The target was a protein of the nuclear transport factor 2 family from the Terrabacteria group, possibly a single domain of a longer chain. Its binding site combined loops and strands with short stretches of helix, and the binder was a miniprotein of 67 residues. All structures and outcomes described here were computed, so every change in affinity is a prediction and not a measurement.

Target sequence: MTTEQAMKAALQHYIDGFNAGDAEAILSLFAEHATLEDPVGGPVREGRQAISEFCQRATASGAKLTLVAPITGSHSNAAAMAFIADTVRNGKRVNIQAIDVMTFDDSGKIASMRAYWGPEDLKIL

Starting binder sequence: SFNDPVSSVSDSYIRFYVKLALRVFGLAGLSEATVDRLVERARKELAGYKVEDLEDRVFDLIERVFN

In the starting model, the binder's first helix lay across the site. Its Tyr13 rested on target Gly42 and Pro43, while Phe16, Lys19, Leu20 and Arg23 gathered around target Pro119, and Val24 reached target Lys92 and Leu122. Binder Phe2, in the N-terminal loop, met target Pro43 and Arg45, and the third helix ran past target Arg57, Arg89 and Asn90. Each step made replacements in the template, the best design found up to that point, and was compared with it.

## Step 1: Position 20

The replacement Leu20Val, in the binder's first helix, increased predicted affinity. Leucine had contacted target Trp117, Pro119 and Leu122, whereas the shorter valine kept only Trp117 and Pro119. Binder Val51 also eased away from target Pro43. Lost contacts do not explain a gain, although a smaller hydrophobic group may have let the helix sit more comfortably. This design became the template.

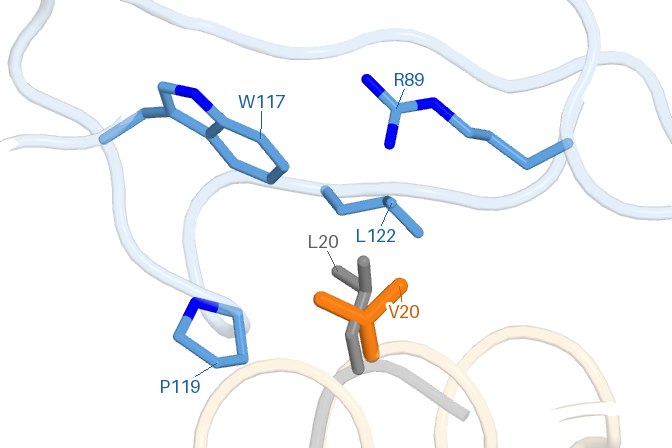
Leu20Val beside target Arg89, Trp117, Pro119 and Leu122, with the old side chain in gray, the new one in orange and the target's residues in blue. Dashes in these pictures mark polar contacts in a single prediction; the text follows the consensus of the predictions, so the two can differ.

## Step 2: Positions 25 and 51

Together, Phe25Tyr in the first helix and Val51Ala in the third decreased predicted affinity. Phenylalanine had only grazed target Asn90, and tyrosine formed a hydrogen bond to it. Alanine gave up the faint contact of valine with target Pro43. A new hydrogen bond thus did not guarantee a better design, though the loss could not be assigned to either replacement. Neither was kept.

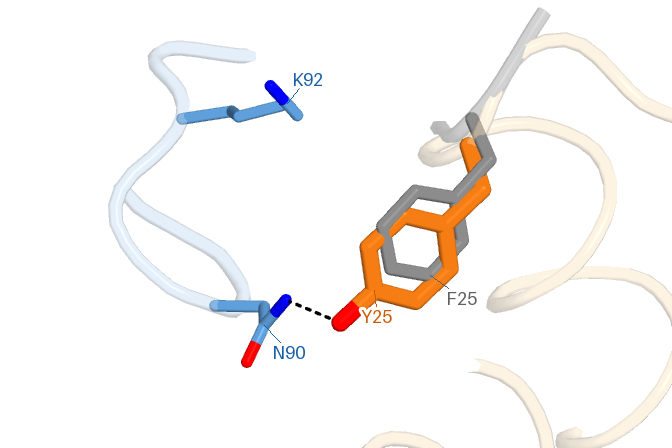
Phe25Tyr near target Asn90 and Lys92.

## Step 3: Position 23

Predicted affinity decreased sharply with Arg23Asp, and the template was retained. From the first helix, arginine had hydrogen-bonded to the backbone of target Pro119 and Leu122 while lying against Pro119 and Glu120. With aspartate, the binder could not be placed reliably. A short acid cannot donate hydrogen bonds to backbone carbonyls, and its charge was probably unwelcome near Glu120.

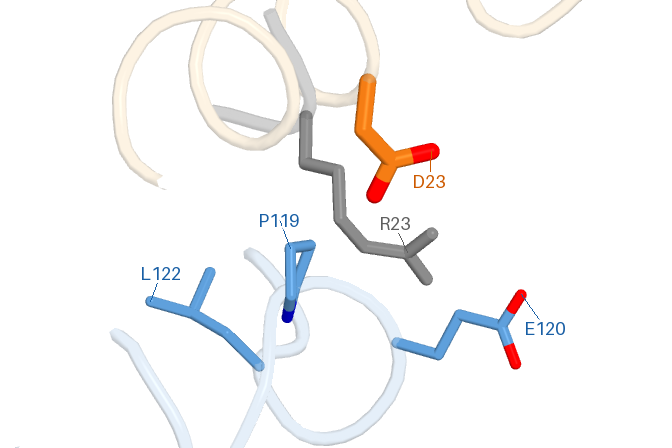
Arg23Asp with target Pro119, Glu120 and Leu122.

## Step 4: Position 23

Arg23Glu decreased predicted affinity and was discarded. Glutamate made none of arginine's hydrogen bonds and only brushed target Pro119, Leu122 and Ile124, although binder Val51 returned to target Pro43. The longer acid was less damaging than aspartate, but it likewise offered no donor to the target backbone.

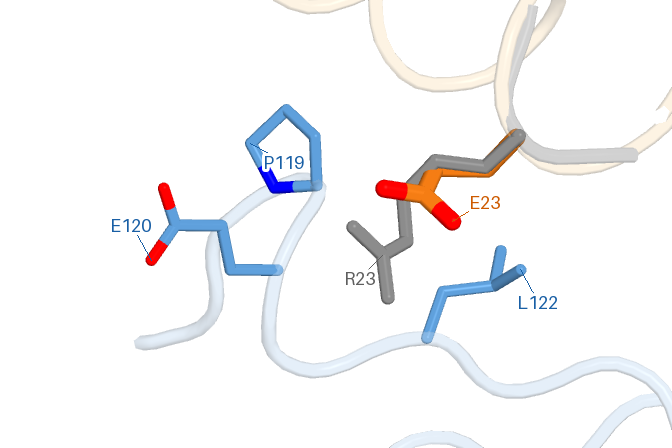
Arg23Glu with target Pro119, Glu120 and Leu122.

## Step 5: Position 2

In the N-terminal loop, Phe2Tyr brought an increase in predicted affinity. Both rings lay against target Pro43 and Arg45, so the contacts gave no clear reason for the difference. Tyrosine preserved a flat face suited to proline and arginine, and its hydroxyl may have suited the polar surroundings. Tyr2 joined Val20 in the template.

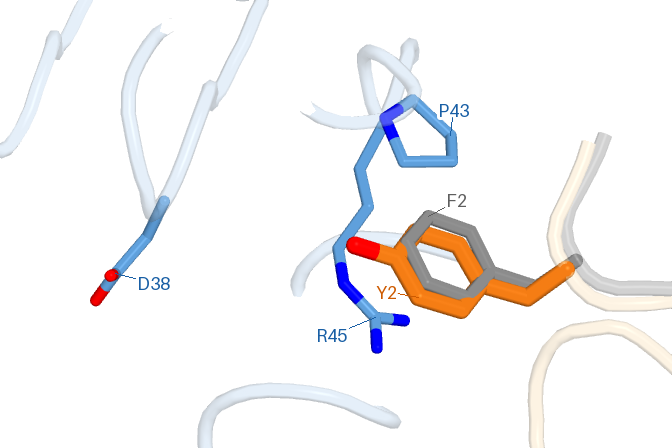
Phe2Tyr near target Asp38, Pro43 and Arg45.

## Step 6: Position 2

Tyr2Leu produced a large decrease in predicted affinity. Tyrosine had covered target Pro43 and Arg45, but leucine reached only Arg45. Hydrophobic character alone seemed insufficient here, perhaps because a branched side chain cannot stack as a ring does. Tyrosine stayed.

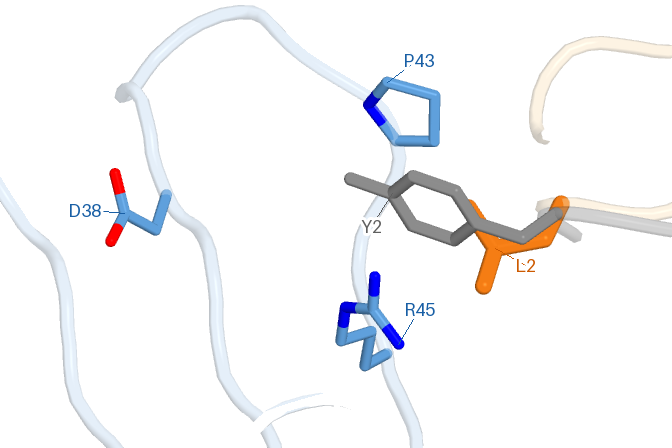
Tyr2Leu near target Asp38, Pro43 and Arg45.

## Step 7: Position 16

With Phe16Tyr, in the first helix, predicted affinity decreased steeply. Phenylalanine had nestled among target Pro39, Trp117, Gly118 and Pro119, while the tyrosine variant yielded no dependable model of the complex. This largely nonpolar recess may have lacked either room or a partner for the hydroxyl. The same chemical change that helped at position 2 was therefore rejected here.

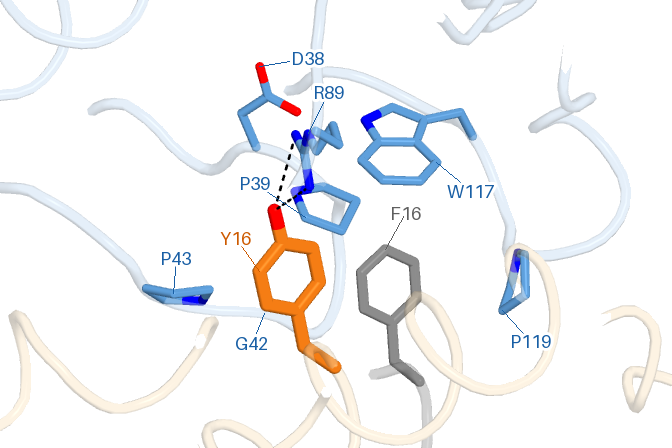
Phe16Tyr among target residues including Pro39, Trp117 and Pro119.

## Step 8: Position 23

The replacement Arg23Tyr decreased predicted affinity. The ring kept arginine's packing against target Pro119 and Glu120 but lost its hydrogen bonds to the backbone. Covering the same surface was apparently not enough, and arginine remained in the template.

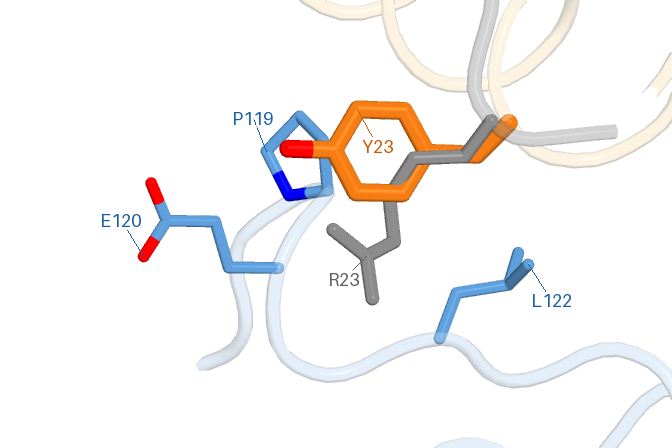
Arg23Tyr with target Pro119, Glu120 and Leu122.

## Step 9: Position 23

A decrease in predicted affinity followed Arg23Asn, which was set aside. Asparagine still hydrogen-bonded to the backbone of target Pro119, but it lost the bond to Leu122 and the packing on Pro119 and Glu120. Tyrosine and asparagine had each reproduced part of arginine's role, suggesting that the site favored length, hydrogen-bond donors and perhaps positive charge in one side chain.

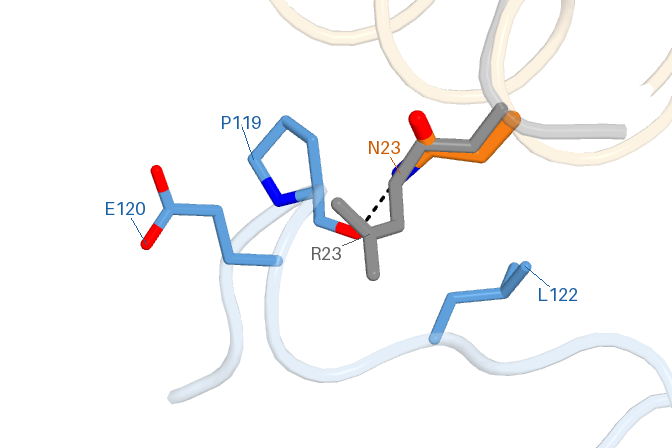
Arg23Asn with target Pro119, Glu120 and Leu122.

## Step 10: Positions 2 and 4

Combining Tyr2Leu with Asp4Glu greatly decreased predicted affinity. Neither acid at loop position 4 had a lasting contact with the target, and this time leucine touched both target Pro43 and Arg45. Elsewhere, binder Val51 gained target Pro43 and binder Arg23 slipped off target Glu120. Since Tyr2Leu alone had caused a large decrease, it was the likely cause again, which implied that the ring mattered beyond simply reaching these neighbors. The template was unchanged.

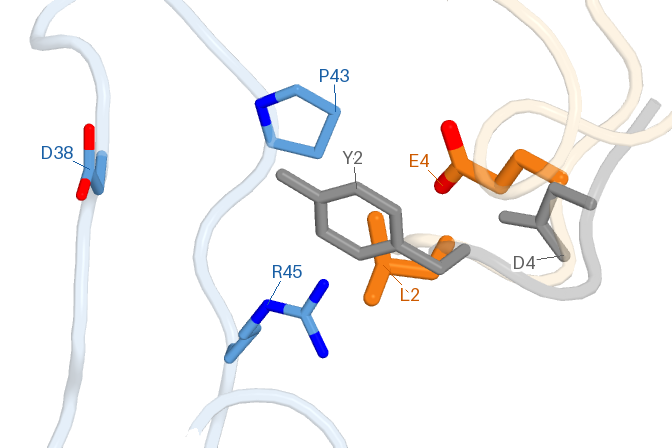
Tyr2Leu and Asp4Glu, with target Asp38, Pro43 and Arg45.

## Step 11: Position 16

Phe16Ser decreased predicted affinity by a wide margin. Serine retained target Pro119 but lost Pro39, Trp117 and Gly118, probably leaving the recess underfilled. New contacts of binder Tyr13 with target Gly41, and of binder Val51 with target Pro43, did not compensate. Phenylalanine was kept.

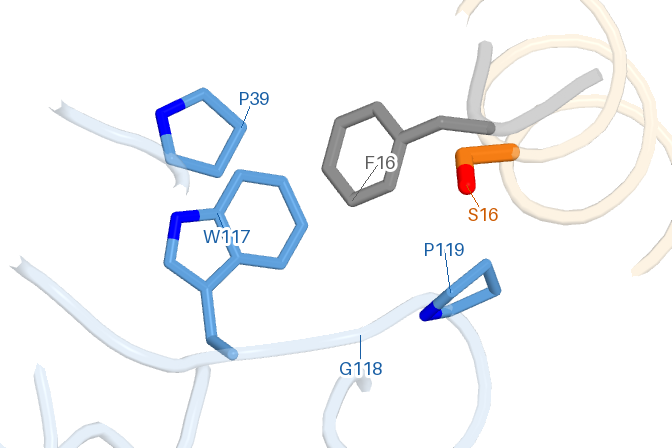
Phe16Ser with target Pro39, Trp117, Gly118 and Pro119.

## Step 12: Position 67

Predicted affinity was essentially unchanged by Asn67Gln. Neither amide engaged the target steadily from the binder's C-terminus, so an extra methylene group had little to act on. The template kept asparagine.

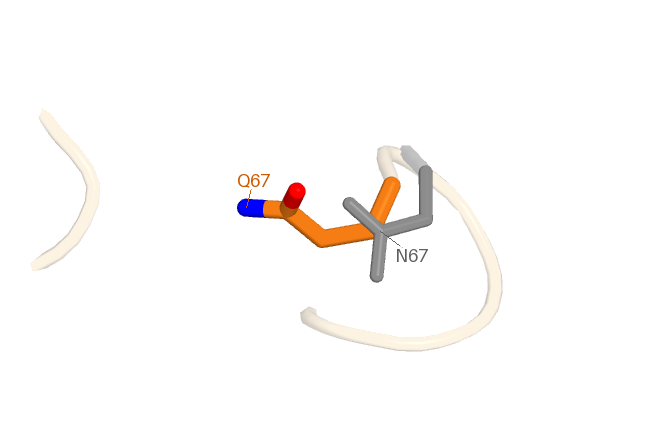
Asn67Gln, with no target residue close enough to be drawn.

## Step 13: Position 55

In the third helix, Glu55Trp led to a large decrease in predicted affinity. Glutamate had lain against target Arg89 and formed a salt bridge with it. Tryptophan contacted Arg89 and Trp117 but could not pair with the charge. Nearby, binder Val24 traded its packing on target Lys92 for a backbone hydrogen bond to that residue and reached Leu122, while binder Phe25 settled on target Asn90. These additions apparently did not offset the lost salt bridge or the bulk of the indole, and the replacement was dropped.

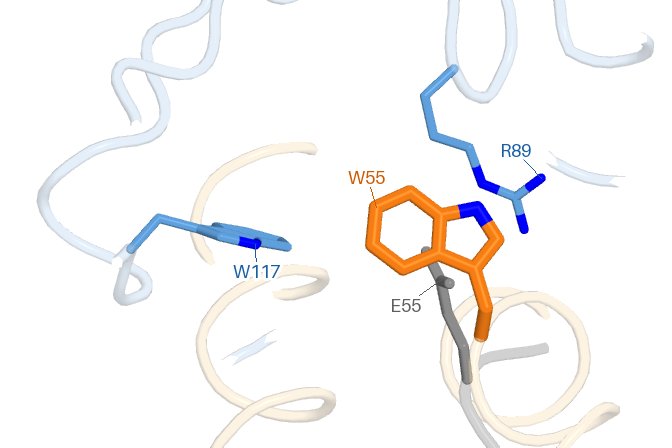
Glu55Trp beside target Arg89 and Trp117.

## Step 14: Position 16

Phe16Ile sharply decreased predicted affinity and was not adopted. In place of the ring's contacts with target Pro39, Trp117, Gly118 and Pro119, the model offered no trustworthy binding arrangement. Isoleucine is hydrophobic, but it is shorter and branches near the backbone. Taken with tyrosine and serine, it suggested that the recess selected for the size, flatness and nonpolar character of phenylalanine.

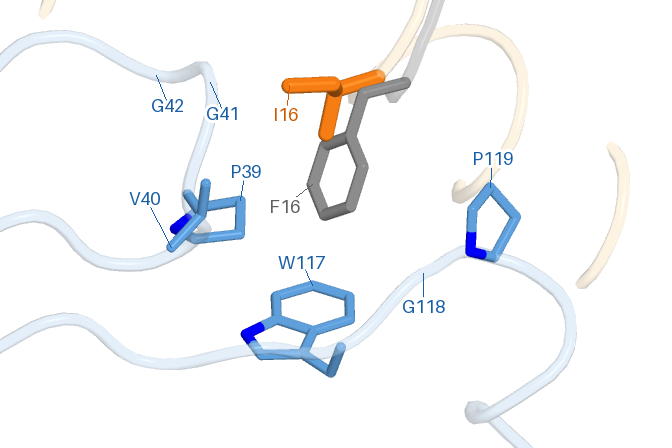
Phe16Ile among target residues including Pro39, Trp117, Gly118 and Pro119.

## Step 15: Positions 25 and 59

The pair Phe25Ser and Phe59Tyr increased predicted affinity. Serine, in the first helix, gave up a marginal contact with target Asn90, while tyrosine, in the third, lay against Asn90 as phenylalanine had. Binder Val24 gained target Arg89 and Leu122, and binder Glu55 stopped packing on Arg89 but kept its salt bridge. Less bulk at position 25 may have let Val24 settle closer, and tyrosine may have suited the polar asparagine, but neither replacement was tested alone. Both entered the template.

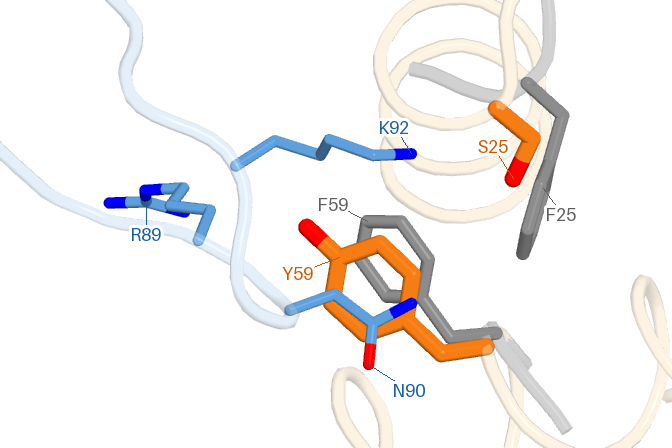
Phe59Tyr and Phe25Ser near target Arg89, Asn90 and Lys92.

## Step 16: Positions 17 and 52

Tyr17Asn with Glu52Trp left predicted affinity about the same. In the first helix, asparagine lost tyrosine's light contacts with target Pro39 and Arg89. In the third, glutamate's salt bridge to target Arg57 gave way to tryptophan packing and a backbone hydrogen bond with the same residue. Binder Tyr2 also lost a hydrogen bond that it made to the backbone of target Pro43 in the template. Gains and losses may have balanced, and the pair was not carried forward.

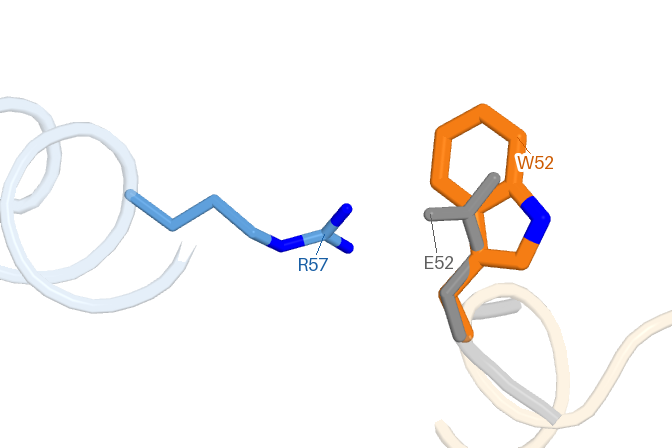
Glu52Trp beside target Arg57.

## Step 17: Positions 13 and 23

Tyr13Glu and Arg23Gln, both in the first helix, together caused a steep decrease in predicted affinity. Tyrosine had rested on target Gly42 and Pro43, and arginine had bonded to the backbone of target Pro119 and Leu122. Without them, the binder's position became uncertain. Earlier steps made the loss of arginine a plausible contributor, but the effect of Tyr13Glu could not be separated. The template stood.

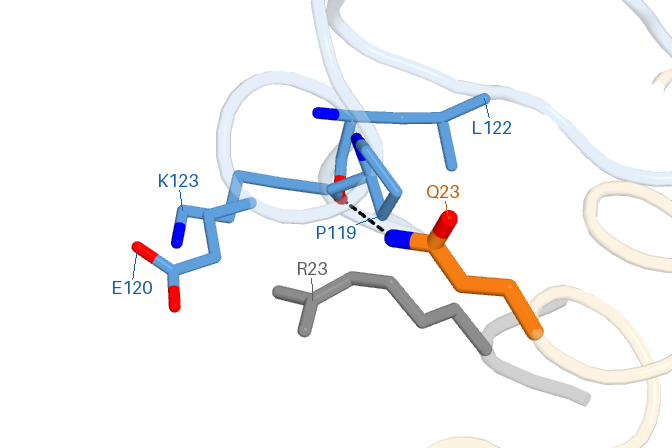
Arg23Gln with target Pro119, Glu120, Leu122 and Lys123.

## The resulting design

The best design was the template from step 15, carrying Phe2Tyr, Leu20Val, Phe25Ser and Phe59Tyr. Its predicted affinity was far higher than that of the starting binder, and its interface was modelled with confidence.

Final binder sequence: SYNDPVSSVSDSYIRFYVKVALRVSGLAGLSEATVDRLVERARKELAGYKVEDLEDRVYDLIERVFN

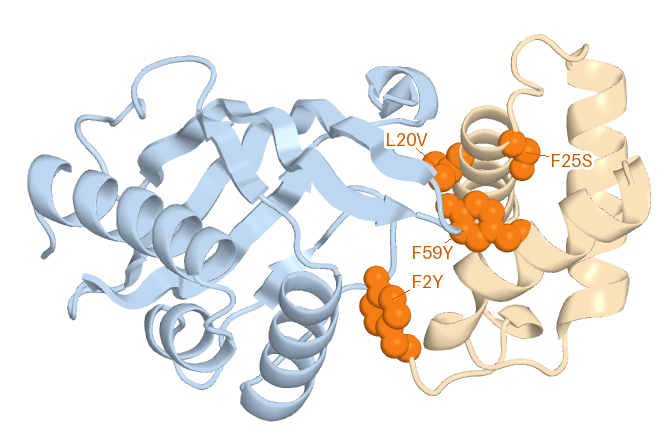
The final complex, with the target in pale blue, the binder in pale orange and the side chains that differ from the start as orange spheres.

The predictions favored a binder anchored by its first helix around target Trp117 and Pro119. This called for phenylalanine at binder position 16, valine in preference to leucine at 20, and arginine at 23 to bond with the target backbone beside Glu120. On the flanks, they favored an aromatic ring at position 2, preferably tyrosine, against target Pro43 and Arg45, and glutamate at 55 to pair with target Arg89. Ser25 and Tyr59 were favored as a pair near target Asn90. Binder Tyr13, Lys19, Val24 and Glu52 completed the modelled interface, although none was varied alone.

The predictions argued against tyrosine, serine or isoleucine at position 16, against acids or partial mimics of arginine at 23, against leucine at 2, and against tryptophan at 55. Throughout, matching shape and chemistry to each patch of the target was a better guide to predicted affinity than simply adding contacts.